Antibody variants against a YlxR domain-containing protein

The target is a YlxR domain-containing protein from Actinomycetes.

Target sequence: MSADGVDSTLVTRTCIGCRSRDAVTALVRLVAVPGETTTVVTPDPRRSMPGRGAHLHPDPRCLELARRRKAFGRALRLEGPLDLTPLDAVADRTMHQ

Starting antibody Fv, with VH and VL each numbered sequentially: VH: EVQLVQSGAEVKKPGSSVKVSCKASGGTFSSDDISWVRQAPGQGLEWMGVIILFNGGTNYAQKFQGRVTITADESTSTAYMELSSLRSEDTAVYYCARLVLSLPTGELNIYWGQGTLVTVSS VL: NFMLTQPHSVSESPGKTVTISCTRSSGDGRDYYVQWYQQRPGSAPTTVIYDTEPGSSGVPDRFSGSIDSSSNSASLTISGLKTEDEADYYCQSEELSTPAYVFGGGTKLTVL

The two are predicted to dock like this:
Amino acid sequence: MSADGVDSTLVTRTCIGCRSRDAVTALVRLVAVPGETTTVVTPDPRRSMPGRGAHLHPDPRCLELARRRKAFGRALRLEGPLDLTPLDAVADRTMHQ
Amino acid sequence: EVQLVQSGAEVKKPGSSVKVSCKASGGTFSSDDISWVRQAPGQGLEWMGVIILFNGGTNYAQKFQGRVTITADESTSTAYMELSSLRSEDTAVYYCARLVLSLPTGELNIYWGQGTLVTVSS
Amino acid sequence: NFMLTQPHSVSESPGKTVTISCTRSSGDGRDYYVQWYQQRPGSAPTTVIYDTEPGSSGVPDRFSGSIDSSSNSASLTISGLKTEDEADYYCQSEELSTPAYVFGGGTKLTVL
């Protein structure tokens, strides 16, 4: 393990669905992107997009838990309607590589 | 219908341990969160910790870290809280609180057990 | 970590409206959400409000919850007060990054 707390391989985040902590590499980062009429919650697999991030296991059960907890708006500090359509691909695919 | 039924009252000596059970019915146990909350006589609610049944993960309040263990048995739909090294200050009513995530759409709720009085005295 | 502050007690007459506040000590109000619990003497708590919605189908419409994100404050409003509403009321919120509940100190509601 790296000594200094900036080691990204040891960075953990909380999945906003199941609420468990996991290595950030096991999670998909989500960010808010302005859309034409709504804010679009967008996967950021390269972890390169600006702004506040939220993290989610690439697992349909975690996606459903996050929906039920109404976690996306709160974690991203967004008000109003959200477009979650881009997250359907996260539910259909494994992102754990 | 969601119900939480806790084990009966206990009288314990200082330095011993207590294990309180919380049997859940209704909903799908394995997708829920179970928190344990205590209330000393005349005092407010104090969160002790949670088990996230989806993956078995736990988190404990700093005050109880090292003394509390929360577990679950999915085959019996029962959660447990064990508190060790009991002191007189641990005399309280202990509640389980279940966030039920498996009910039909539009219903999020936290359901409470009836409480278990644990008295710690010499 | 944050703290939740509630008034220690409130009182009001039957038929009137009372509001109980729950102010979070820090954080961005847009991520603030609150549960409200009612506890009658000798009884377990029951959930009356989850976030801003009724906790169960049995909660009367006269109970409502709201959030003012600009002031980091939540409110439980009980209109048409009845003597059966006399109880302790607790607010509770949660850390988003670490699943940990935080409770307010409780408010004793007296209906005179």

All structures and outcomes here are computed predictions, not laboratory measurements.

What happens when VL glutamate 95 is changed to tyrosine?

Prediction: Computed binding is essentially unchanged, and the starting design is kept. Both residues hydrogen-bond to target Arg19 through the backbone, which probably explains why the side chain matters little.

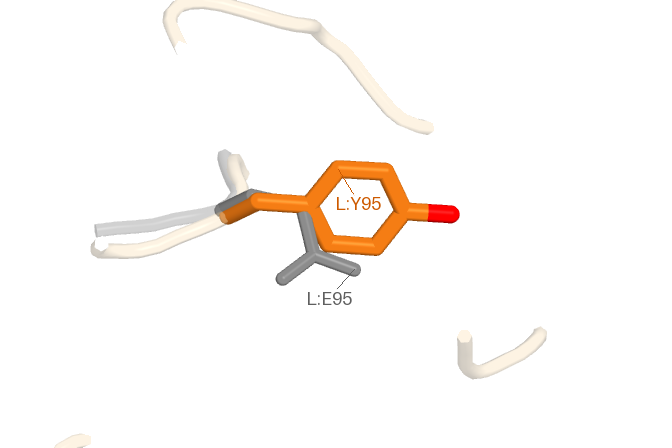
VL glutamate 95 to tyrosine is shown with the old binder overlaid on the new pose, the old side chain gray and the new one orange; target residues, blue in close-ups, are too distant to appear here. Dashes in these pictures mark polar contacts in a single prediction; only those that persist from model to model count as bonds in the text.

What about VL arginine 30 to phenylalanine together with VL glutamate 53 to arginine?

Prediction: The pair is predicted to diminish binding. VL Arg30 originally lies against target Arg77 and Glu79 and hydrogen-bonds to the Arg77 backbone, while VL Glu53 has no stable contact. The mutant cannot be placed reliably, so its contacts offer no explanation.

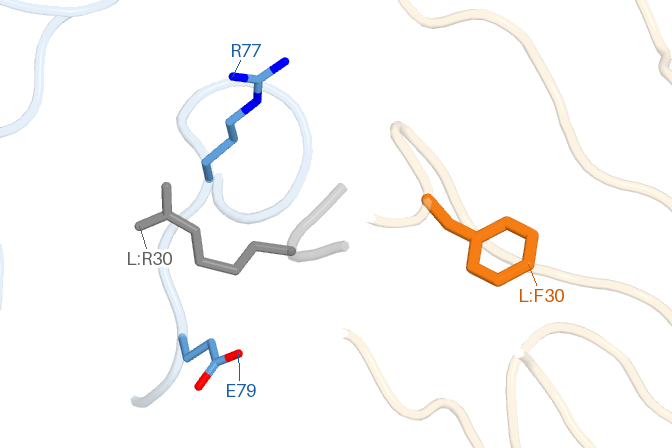
VL arginine 30 to phenylalanine is overlaid on the earlier pose beside target Arg77 and Glu79.

How does a mutant combining VH leucine 101 to glutamate and VL arginine 30 to tyrosine fare?

Prediction: Computed binding goes down sharply, and no dependable binding arrangement emerges. VH Leu101 normally rests on target Leu65, where a charged group may be unwelcome. Losing the VL Arg30 side chain could also contribute.

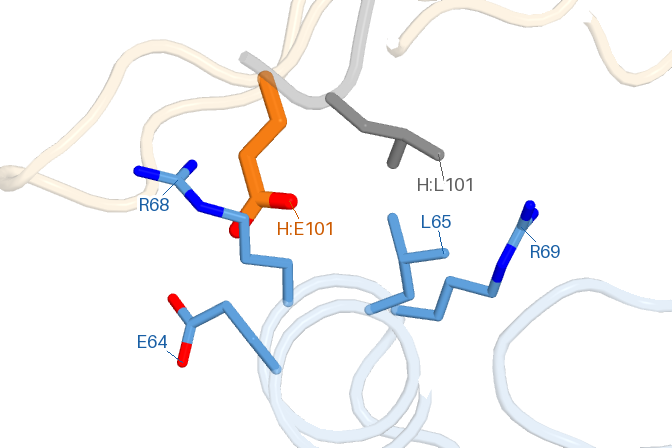
VH leucine 101 to glutamate is overlaid on the earlier pose near target Glu64, Leu65, Arg68 and Arg69.

What does VL serine 97 to leucine do?

Prediction: This mutation is predicted to boost binding, giving a new best design so far. The serine, in CDR-L3, makes a backbone hydrogen bond to target Thr14, whereas leucine packs against Thr14 and Ile16. Its larger nonpolar side chain probably covers them better. VL Leu96 also gains contact with target Ala71, although VL Glu95 loses its bond to target Arg19.

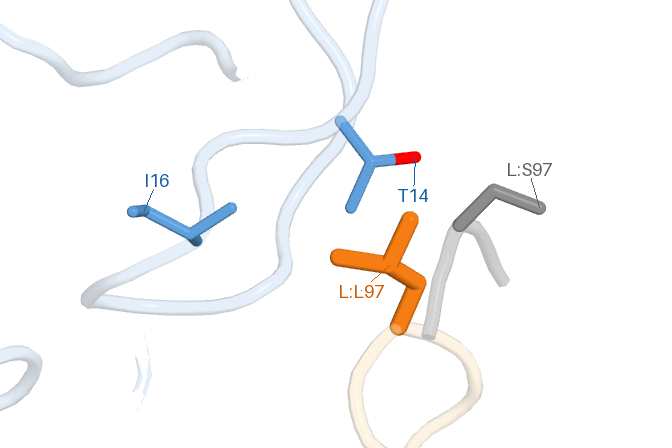
VL serine 97 to leucine is shown with target Thr14 and Ile16.

With VL Leu97 in place, what follows from VL aspartate 31 to asparagine?

Prediction: The change is predicted to be tolerated, but is not carried forward. A backbone hydrogen bond to target Arg74 fades to a glancing contact, while VH Ser31 gains a backbone bond to target Arg61, perhaps in compensation.

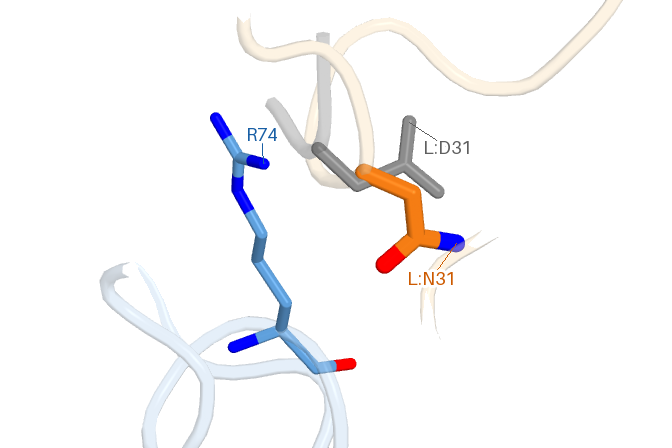
VL aspartate 31 to asparagine is shown with target Arg74.

What if VH serine 31 to glutamine accompanies VH glycine 106 to methionine?

Prediction: Modelled affinity decreases. VH Gln31 still contacts target Arg61, and VH Met106 keeps the backbone bond to target Arg68. The methionine also meets target Glu64, which VH Leu103 stops touching. Crowding in CDR-H3 is plausible, but either mutation could be responsible.

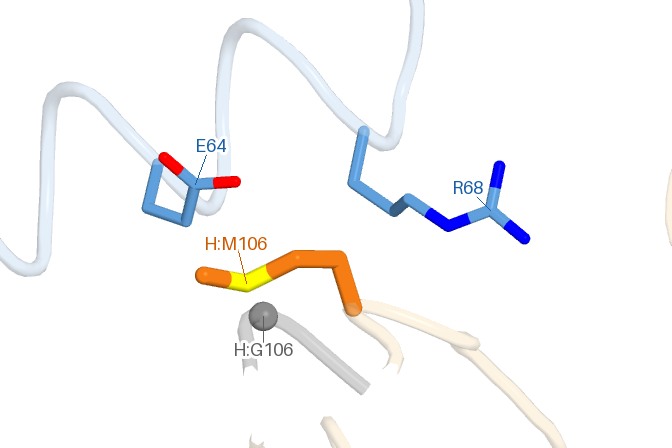
VH glycine 106 to methionine is shown with target Glu64 and Arg68.

How does the design respond to VH leucine 108 to isoleucine?

Prediction: Expected binding stays about level, and leucine is retained. Leucine touches target Leu65 and Arg68, while isoleucine reaches only Arg68. Other packing may offset this: VH Leu103 gains target Pro60, and VH Ile52 takes over target Cys18 from VH Phe54.

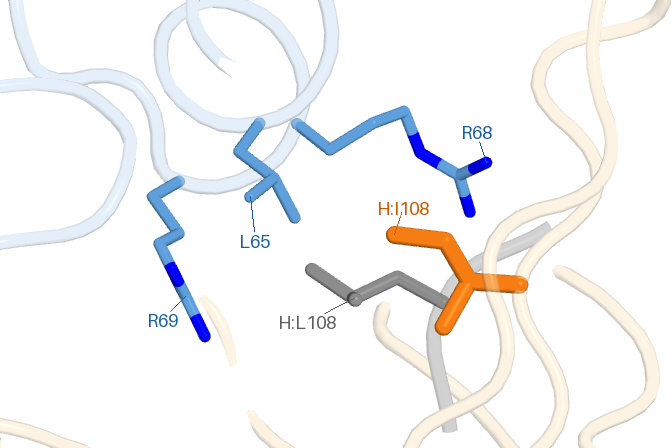
VH leucine 108 to isoleucine is shown with target Leu65, Arg68 and Arg69.

What is the effect of VL proline 99 to tryptophan?

Prediction: The mutation is predicted to be severely damaging. Proline sits against target Arg19, whereas the mutant's placement is uncertain. The bulky ring may not fit, or CDR-L3 may need proline to hold its shape.

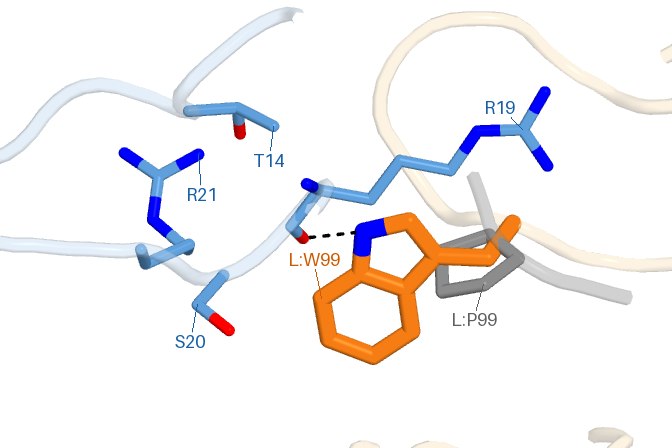
VL proline 99 to tryptophan is shown with target Thr14, Arg19, Ser20 and Arg21.

What comes of pairing VL glycine 29 to threonine with VL glutamate 94 to aspartate?

Prediction: Computed binding goes up, and both mutations join VL Leu97 in the best design so far. VL position 29 has no persistent contact before or after, and the shorter acid at VL position 94 keeps the salt bridge to target Arg19. Elsewhere, VH Ser30 gains a hydrogen bond to target Arg61, while target Arg69 gains packing from VH Leu108 and a bond to its backbone from VL Tyr33. VH Leu101 loses target Arg61, and VL Leu97 loses target Ile16. The loops may settle more favorably, but neither mutation can be credited alone.

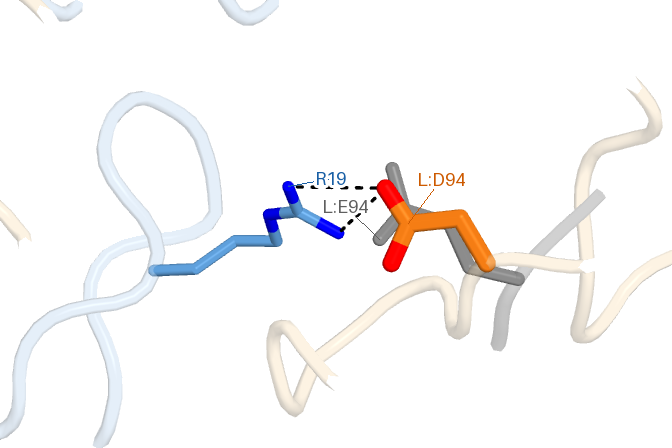
VL glutamate 94 to aspartate is shown with target Arg19.

On this background, what does VL leucine 96 to glutamine do?

Prediction: Modelled binding is reduced. Leucine covers target Ala71, Arg74 and Ala75, but glutamine keeps only Arg74, and the antibody shifts. A polar amide probably suits this alanine patch less well.

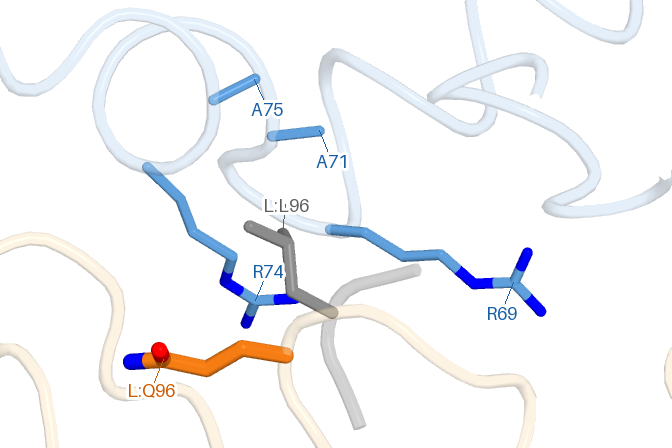
VL leucine 96 to glutamine is shown with target Arg69, Ala71, Arg74 and Ala75.

What happens with VH serine 30 to glycine?

Prediction: Computed binding holds roughly steady, and serine stays. Glycine still hydrogen-bonds to target Arg61, using the backbone, so the hydroxyl appears dispensable.

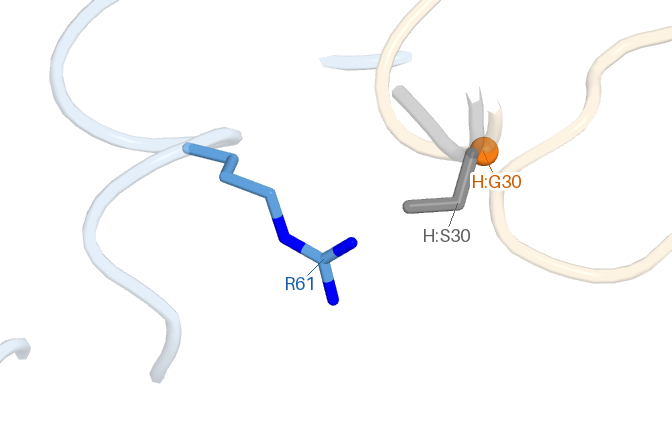
VH serine 30 to glycine is shown with target Arg61.

How does VL tyrosine 33 to leucine compare?

Prediction: Expected affinity decreases. This CDR-L1 tyrosine lies against target Arg69 and Arg74 and hydrogen-bonds to the Arg69 backbone. Leucine keeps only the Arg69 packing, presumably because it is shorter and has no hydroxyl.

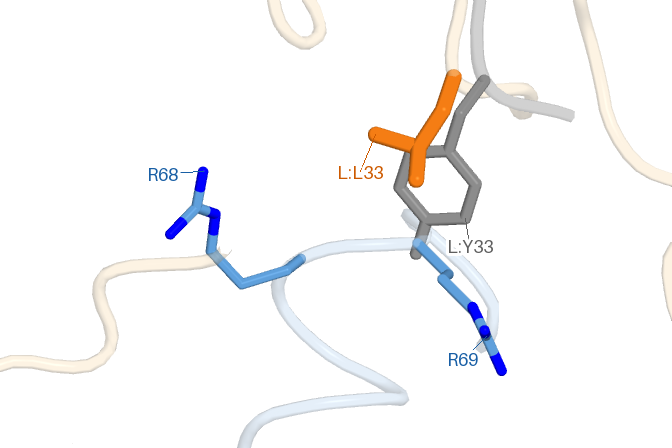
VL tyrosine 33 to leucine is shown near target Arg68 and Arg69, with the old binder overlaid on the new pose.

What if VL tyrosine 33 to leucine comes with VL tyrosine 32 to isoleucine?

Prediction: Computed binding goes down relative to the best design so far. VL position 32 trades a faint touch on target Arg74 for a backbone hydrogen bond to target Lys70. VL Leu33 again only packs against target Arg69, and the new bond apparently does not make up the difference.

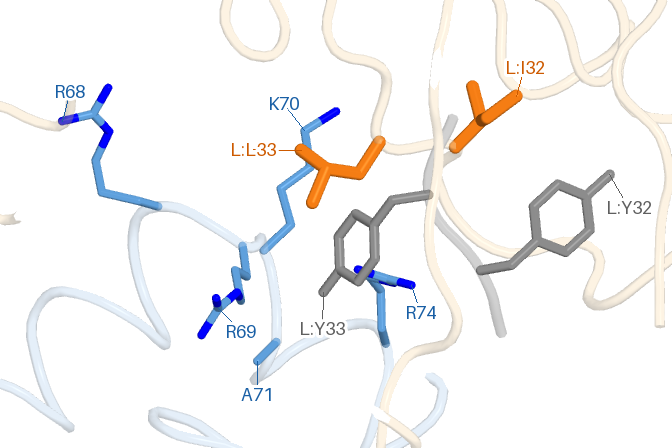
VL tyrosine 33 to leucine and tyrosine 32 to isoleucine are shown with target Arg68, Arg69, Lys70, Ala71 and Arg74.

And what about VL tyrosine 33 to aspartate?

Prediction: This mutation is predicted to diminish binding. Aspartate forms salt bridges with target Lys70 and Arg74 but gives up tyrosine's packing and its bond to the target Arg69 backbone. Together with the leucine mutants, this suggests that neither charge nor nonpolar bulk replaces a ring bearing a hydroxyl.

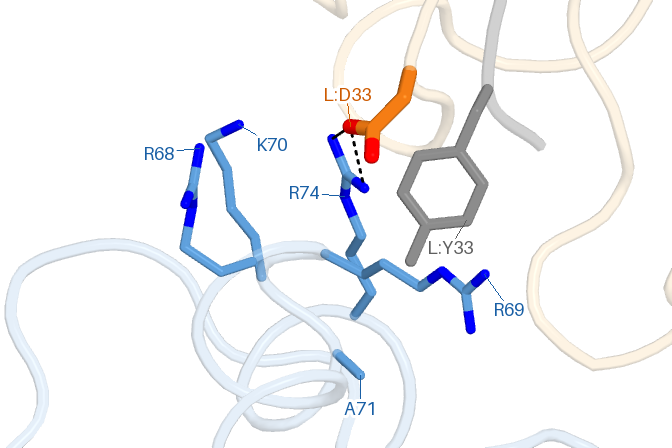
VL tyrosine 33 to aspartate is shown with target Arg68, Arg69, Lys70, Ala71 and Arg74.

What follows from VH serine 30 to glutamine?

Prediction: Modelled binding is about the same, and the mutation is not kept. Glutamine preserves the hydrogen bond to target Arg61, and a new one from VL Tyr50 to target Arg69 brings no evident benefit.

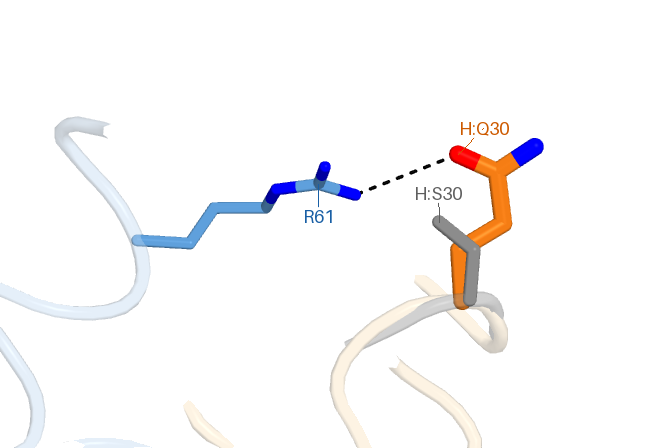
VH serine 30 to glutamine is shown with target Arg61.

How do VH glycine 106 to serine and VL arginine 30 to proline fare together?

Prediction: The combination is predicted to be damaging. VH position 106 loses its backbone bond to target Arg68, and the antibody moves on the target. VL Pro30 meets target Arg77 and Glu79, whereas the arginine only grazes target Arg74. Either mutation could reshape its loop.

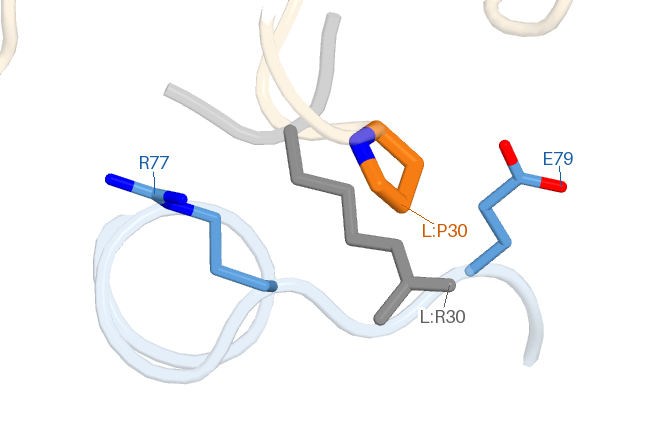
VL arginine 30 to proline is shown near target Arg77 and Glu79, with the old binder overlaid on the new pose.

What results from VH isoleucine 52 to tyrosine plus VH leucine 108 to glycine?

Prediction: Computed affinity decreases. VH position 52 moves from target Ser20 to Arg19, VH Gly108 loses leucine's contacts with target Arg68 and Arg69, and the antibody repositions. Added bulk in CDR-H2, lost packing in CDR-H3, or both may be the cause.

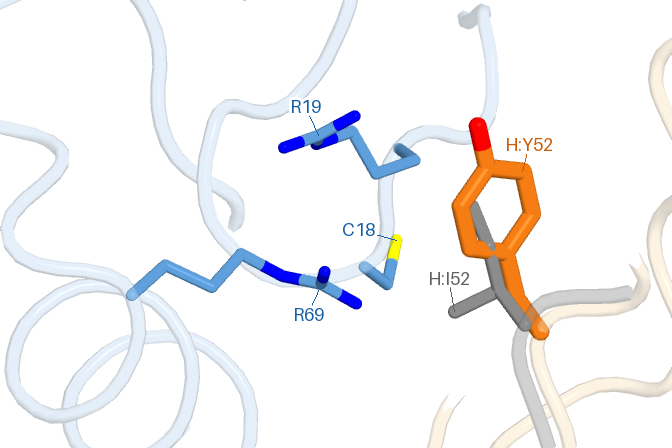
VH isoleucine 52 to tyrosine is shown near target Cys18, Arg19 and Arg69, with the old binder overlaid on the new pose.

The best design overall carries VL glycine 29 to threonine, VL glutamate 94 to aspartate and VL serine 97 to leucine. Its predicted binding is greatly improved over the start, and its interface is modelled with moderate confidence.

Final sequence: VH: EVQLVQSGAEVKKPGSSVKVSCKASGGTFSSDDISWVRQAPGQGLEWMGVIILFNGGTNYAQKFQGRVTITADESTSTAYMELSSLRSEDTAVYYCARLVLSLPTGELNIYWGQGTLVTVSS VL: NFMLTQPHSVSESPGKTVTISCTRSSGDTRDYYVQWYQQRPGSAPTTVIYDTEPGSSGVPDRFSGSIDSSSNSASLTISGLKTEDEADYYCQSDELLTPAYVFGGGTKLTVL

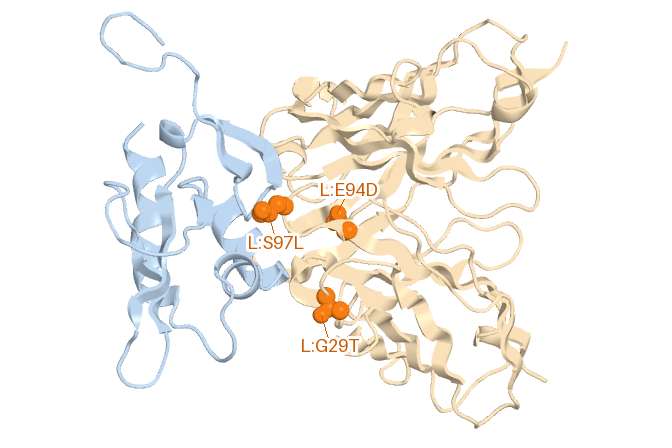
The final complex is shown with the target pale blue, the binder pale orange and the side chains that differ from the start as orange spheres.

On this arginine-rich site, the predictions favor nonpolar and aromatic packing alongside well-placed acids. The clearest preferences are in VL: leucine at 97 against target Thr14, leucine at 96 over target Ala71 and Ala75, proline at 99 against target Arg19, and tyrosine at 33 across target Arg69 and Arg74.

In the final model, VH Asp33 and VL Asp94 pair with target Arg19, VL Asp51 with target Arg74, and VL Glu53 with target Lys70. VH Phe54 covers the patch around target Cys18 and Cys62, while VH Leu101, Leu103, Gly106 and Leu108 line the target helix from Glu64 to Arg69. Most of these are not varied alone, so their importance is less certain.

The predictions leave room for variation at VH position 30 and VL position 95, and accept asparagine at VL position 31 and isoleucine at VH position 108. They disfavor tryptophan at VL position 99, a polar amide at VL position 96, and giving up VL Tyr33, even for new salt bridges. On the weaker evidence of paired mutations, they also favor keeping VH position 101 nonpolar, glycine at VH position 106 and a hydrophobic side chain at VH position 108.